Client: What surface does this minibinder cover on its target, a bacterial DUF2513 domain-containing protein?

Target: MQSNIEKFDFYSAKVLAILLDNFPIKKDIYILKDIIKDSDATKEDVKFVYETIIALRDFDFISFNEEVKTLGFECFFGVRLTLKSLEILKSIPKTLQNNKTLGDKLRDSIKLADEEAIKQSISLAFSLANKFF

Starting binder: SLEGLSEENKRSYINFLFDVIRQIIRETAGDEKKKREAEEYIEELLGYAEIAAGKNQELLEEAERLREKAKQ

Consultant: It covers a patch of strands and neighbouring loops bearing aromatic, aliphatic and acidic side chains, using its opening loop and first two helices. All structures and outcomes here are predictions, with no affinity measurements behind them. Each design is compared with its parent, the best binder so far.

Client: Binder Ser12, in the first helix, hydrogen-bonds to target Tyr30. What does Ser12→Trp do?

Consultant: The design underperforms in silico, so serine stays. No reliable bound arrangement emerges; perhaps the indole sacrifices serine's bonding without supplying a suitable replacement.

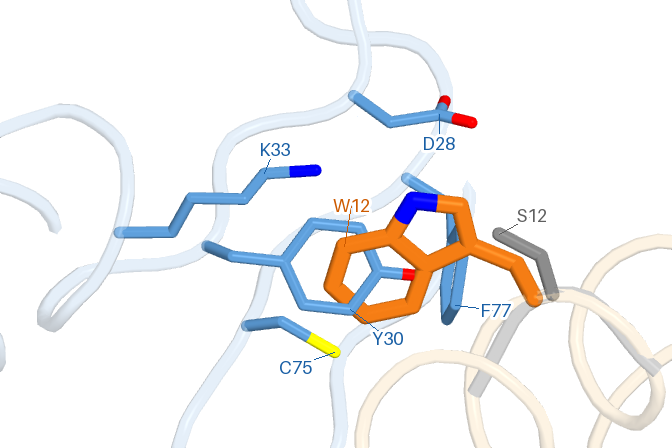
Ser12→Trp laid onto the parent's pose, with the old side chain gray, the new one orange and target residues, including Asp28, Tyr30 and Phe77, blue. Here and below, any dashes link polar atoms that lie close in one sampled model; a bond that most other predictions lack is treated as absent in the text.

Client: Leu5, in the binder's opening loop, rests against target Glu66, Val68 and Phe77. How about Leu5→Tyr?

Consultant: It underperforms the parent. Its placement is uncertain, but a long, rigid ring may fit poorly against these strands.

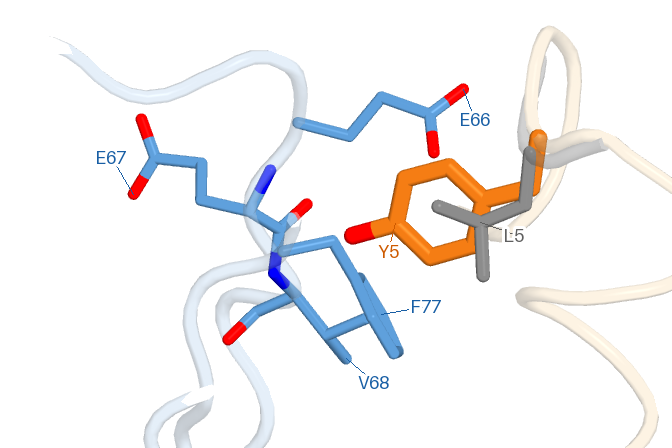
Leu5→Tyr overlaid on the parent's pose, beside target Glu66, Val68 and Phe77.

Client: And Leu5→Asn, at that same strand contact?

Consultant: This underperforms too, without a dependable model of the complex. Asparagine is near leucine's size but polar, suggesting that the site prefers hydrocarbon.

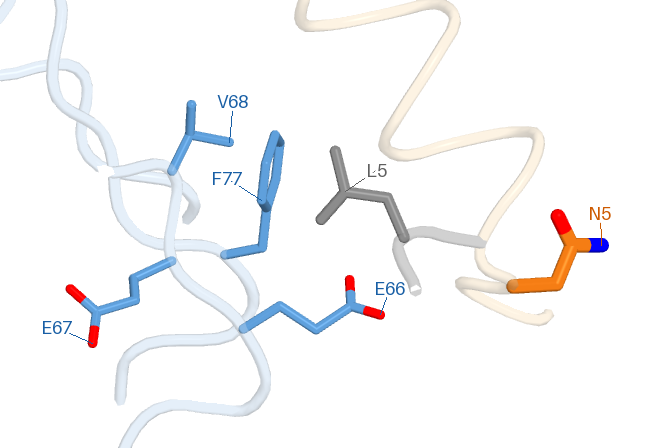
Leu5→Asn on the parent's pose, with target Glu66, Val68 and Phe77.

Client: Phe16, in the binder's first helix, contacts target Tyr30 and Phe73. What comes of Phe16→Trp?

Consultant: In silico, it underperforms. The binder cannot be placed with confidence; possibly the larger ring is awkward among the target's aromatics.

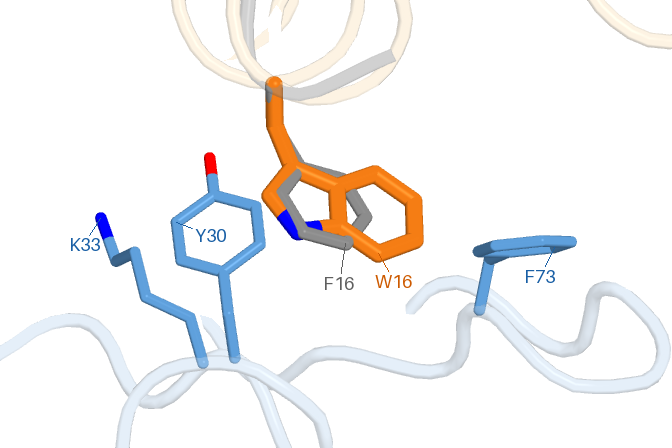
Phe16→Trp superimposed on the parent's pose, near target Tyr30, Lys33 and Phe73.

Client: On that helix, Tyr13 touches target Val68 and Cys75 and hydrogen-bonds to the backbone of Phe73. What about Tyr13→Pro?

Consultant: The change underperforms, leaving the binding geometry unresolved. Proline removes both ring and hydroxyl and may also distort the helix.

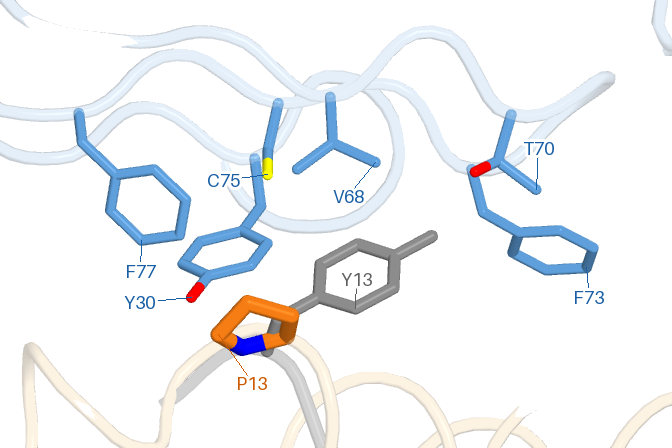
Tyr13→Pro laid onto the parent's pose, by target Val68, Phe73 and Cys75.

Client: How does Phe16→Asp fare, replacing the ring against target Tyr30 and Phe73?

Consultant: It underperforms in silico and yields no trustworthy pose. A short carboxylate is probably a poor partner for aromatic surfaces, since burying charge is costly.

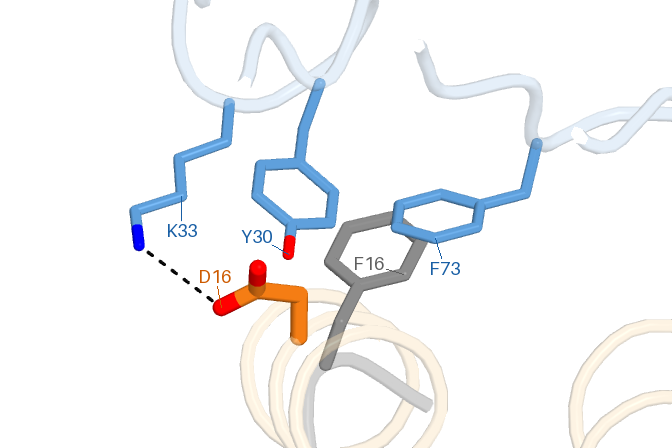
Phe16→Asp with target Tyr30, Lys33 and Phe73.

Client: Binder Leu2 lies in the opening loop against target Val68. What follows from Leu2→Ile?

Consultant: The design roughly matches the parent, which is retained. Isoleucine only grazes Val68, and binder Ser6 loses its backbone hydrogen bond to target Glu66, so neither contact seems decisive.

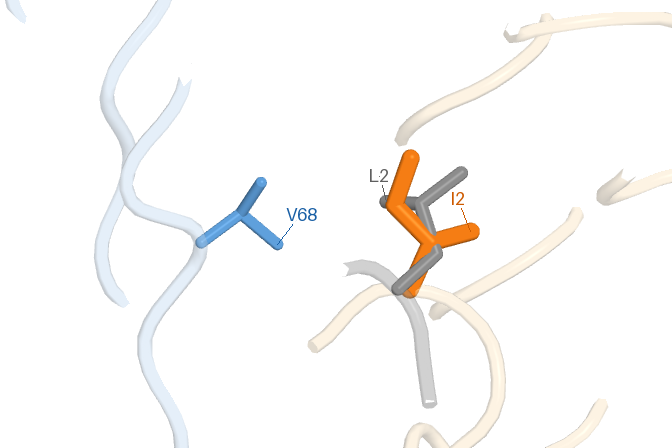
Leu2→Ile beside target Val68.

Client: What if Ser12→Met replaces the serine bonded to target Tyr30?

Consultant: That underperforms the parent, with no convincing docked structure. Methionine is flexible, but its nonpolar chain may offer nothing to offset the lost bonding.

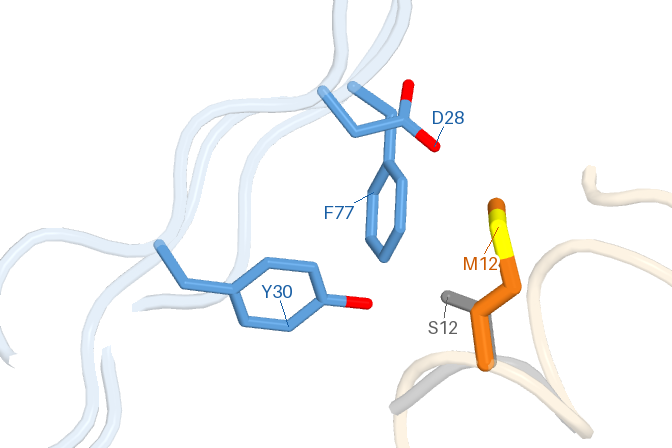
Ser12→Met overlaid on the parent's pose, near target Asp28, Tyr30 and Phe77.

Client: And Ser12→Lys, exchanging that same partner of target Tyr30?

Consultant: It outperforms in silico and becomes the parent. Lysine gives up the Tyr30 bonds but forms a salt bridge with target Asp28 and lies against Phe77. Given methionine's result, the charge probably matters more than the length.

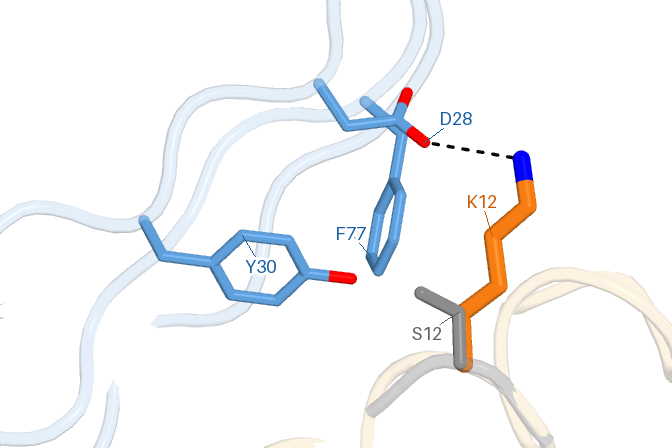
Ser12→Lys with target Asp28, Tyr30 and Phe77.

Client: Tyr41, in the binder's second helix, leans on target Phe73. What does Tyr41→Arg do?

Consultant: This design outperforms the parent, so Arg41 is carried forward with Lys12. Arginine hydrogen-bonds to the backbone of target Ser39. Binder Phe16 gains contact with target Lys33, and binder Tyr48 with target Phe73, although binder Glu27 approaches the like-charged target Asp40. Removing the ring may let the helices settle differently.

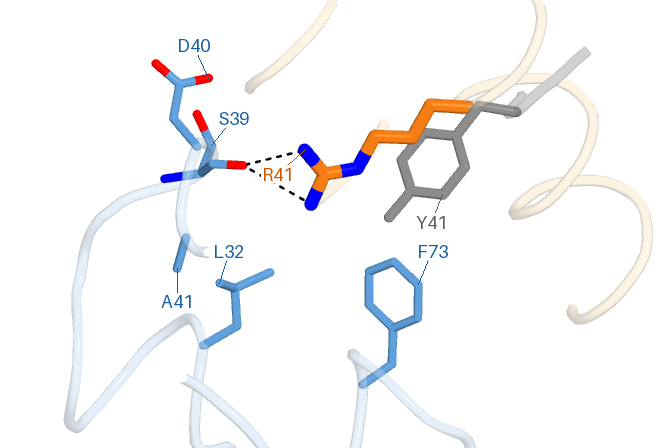
Tyr41→Arg near target Ser39, Asp40 and Phe73.

Client: One turn along, binder Leu45 also touches target Phe73. How does Leu45→Ala compare?

Consultant: It outperforms by a large margin in silico and joins the parent. Alanine still contacts Phe73, while binder Tyr13 gains a hydrogen bond to target Thr70 and binder Leu2 shifts from target Val68 to Thr70. The smaller side chain plausibly lets this target loop sit more snugly.

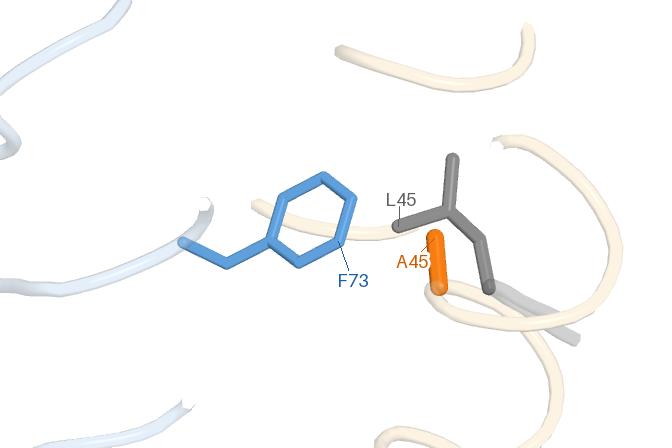
Leu45→Ala beside target Phe73.

Client: Binder Arg41 now bonds to the backbone of target Ser39. What happens with Arg41→Ile?

Consultant: The two come out about level, and arginine stays. Isoleucine lacks that bond and only brushes target Phe73, suggesting that the earlier gain owes more to removing tyrosine than to adding arginine.

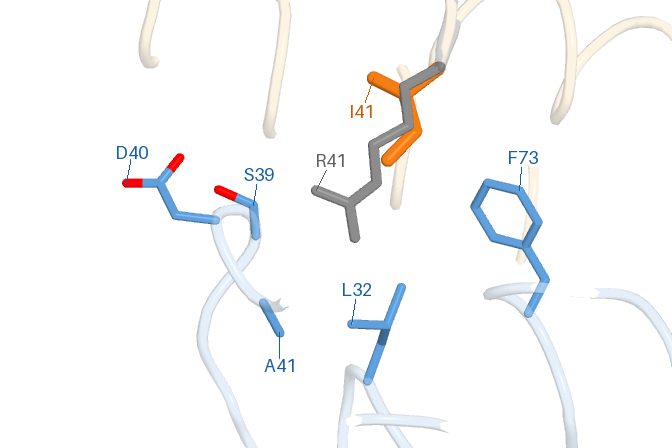
Arg41→Ile with target Leu32, Ser39 and Phe73.

Client: What of Leu5→Val, where leucine meets target Glu66, Val68 and Phe77?

Consultant: It performs on a par with the parent, which keeps leucine. Valine holds only the Val68 contact, binder Ser1 gains a backbone-to-backbone hydrogen bond with target Lys69, and binder Leu2 returns from target Thr70 to Val68. The loop apparently adjusts around a compact aliphatic residue.

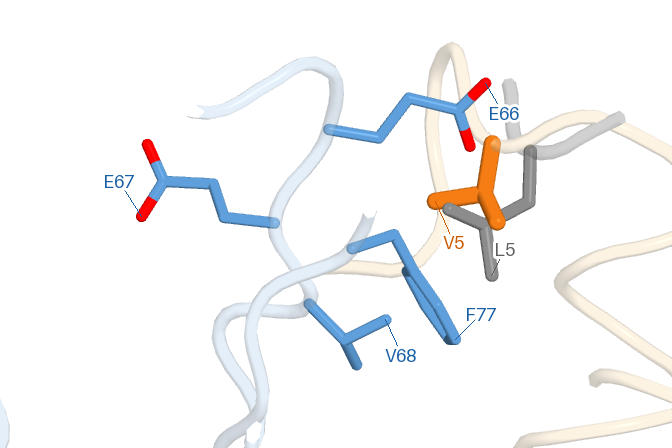
Leu5→Val near target Glu66, Val68 and Phe77.

Client: Binder Phe16 now contacts target Tyr30, Leu32, Lys33 and Phe73. And Phe16→Glu?

Consultant: The design underperforms in silico. Glutamate still touches Tyr30 and Lys33, forming a salt bridge with the latter, but loses Leu32 and Phe73. The ion pair seemingly cannot repay the lost hydrophobic packing.

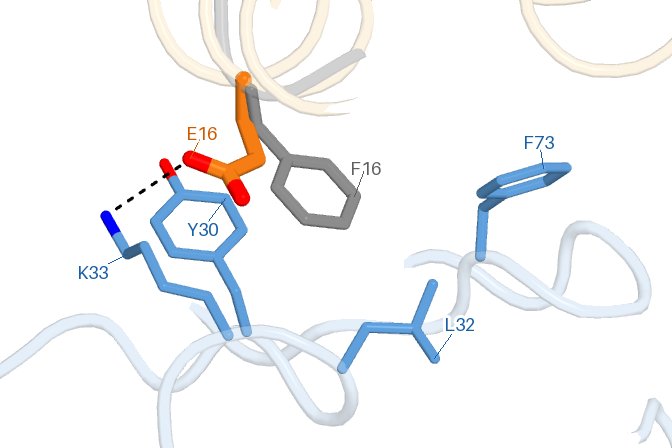
Phe16→Glu among target Tyr30, Leu32, Lys33 and Phe73.

Client: Tyr48, in the binder's second helix, covers target Thr70 and Phe73. What is the result of Tyr48→Thr?

Consultant: Against the parent, it underperforms. Threonine scarcely reaches Thr70, binder Tyr13 loses its hydrogen bond there, and binder Leu2 moves back to target Val68. The large ring likely helps seat this target loop.

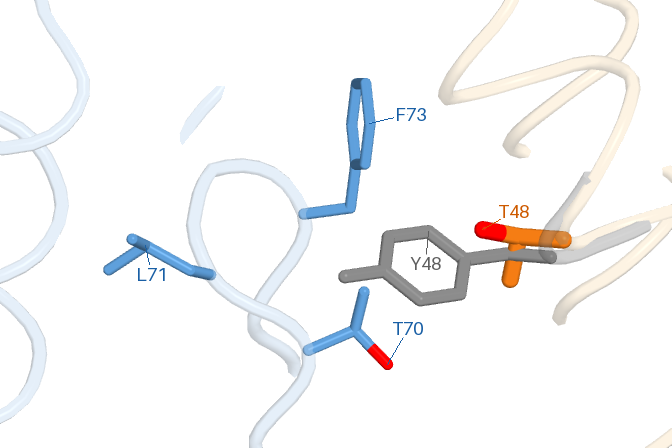
Tyr48→Thr beside target Thr70, Leu71 and Phe73.

Client: Asn9, in the binder's first helix, hydrogen-bonds to target Glu66 and touches Phe77. How does Asn9→Tyr do?

Consultant: There is little difference in silico, so asparagine remains. Tyrosine hydrogen-bonds to target Asn65 and rests against Glu66 and Phe77, perhaps an even trade.

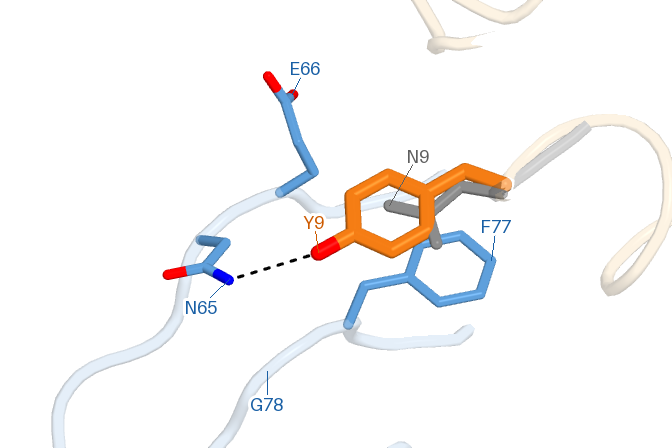
Asn9→Tyr with target Asn65, Glu66 and Phe77.

Client: And Asn9→Arg, starting from those same contacts with target Glu66 and Phe77?

Consultant: It roughly ties with the parent and is not kept. Arginine retains Phe77, hydrogen-bonds to target Asn65 and forms a salt bridge with Glu66. These contacts do not explain the lack of gain.

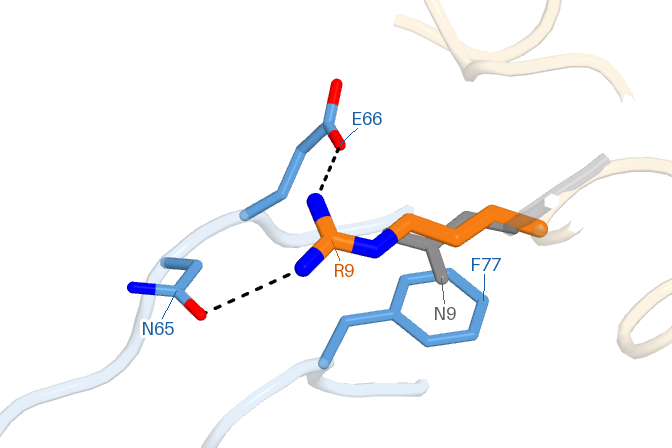
Asn9→Arg near target Asn65, Glu66 and Phe77.

Client: Which design is best overall?

Consultant: The one combining Ser12→Lys, Tyr41→Arg and Leu45→Ala. It far outperforms the start in silico, and its interface is confidently modelled.

Its sequence: SLEGLSEENKRKYINFLFDVIRQIIRETAGDEKKKREAEERIEEALGYAEIAAGKNQELLEEAERLREKAKQ

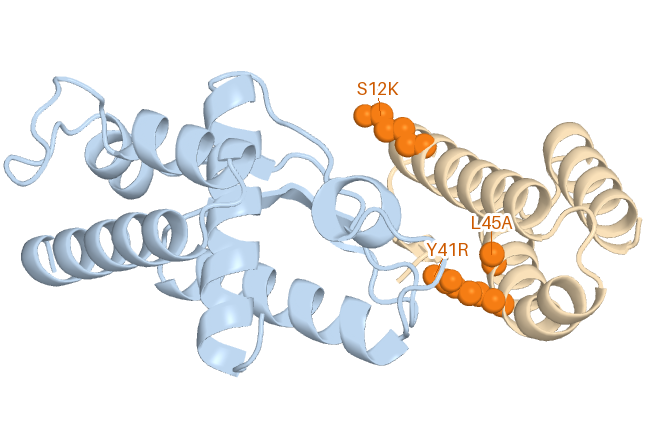
The whole final complex, with the target pale blue, the binder pale orange and side chains that differ from the start as orange spheres.

Client: So what does this target want from a binder?

Consultant: The predictions favor an aromatic core: binder Phe16 against target Tyr30, Leu32, Lys33 and Phe73, with binder Tyr13 and Tyr48 holding the target loop around Thr70 and Phe73. Beside that loop they favor less bulk, with alanine at binder position 45 and arginine or isoleucine in place of tyrosine at 41. They also favor lysine at binder position 12, facing target Asp28, and leucine or valine at binder position 5, over target Val68. Binder positions 2 and 9 tolerate the changes tried.

On the binder, the predictions argue against tryptophan or an acid at 16, proline at 13, threonine at 48, tyrosine or asparagine at 5, and large uncharged side chains at 12. An added salt bridge is no guarantee of better predicted binding, especially when it costs hydrophobic contact.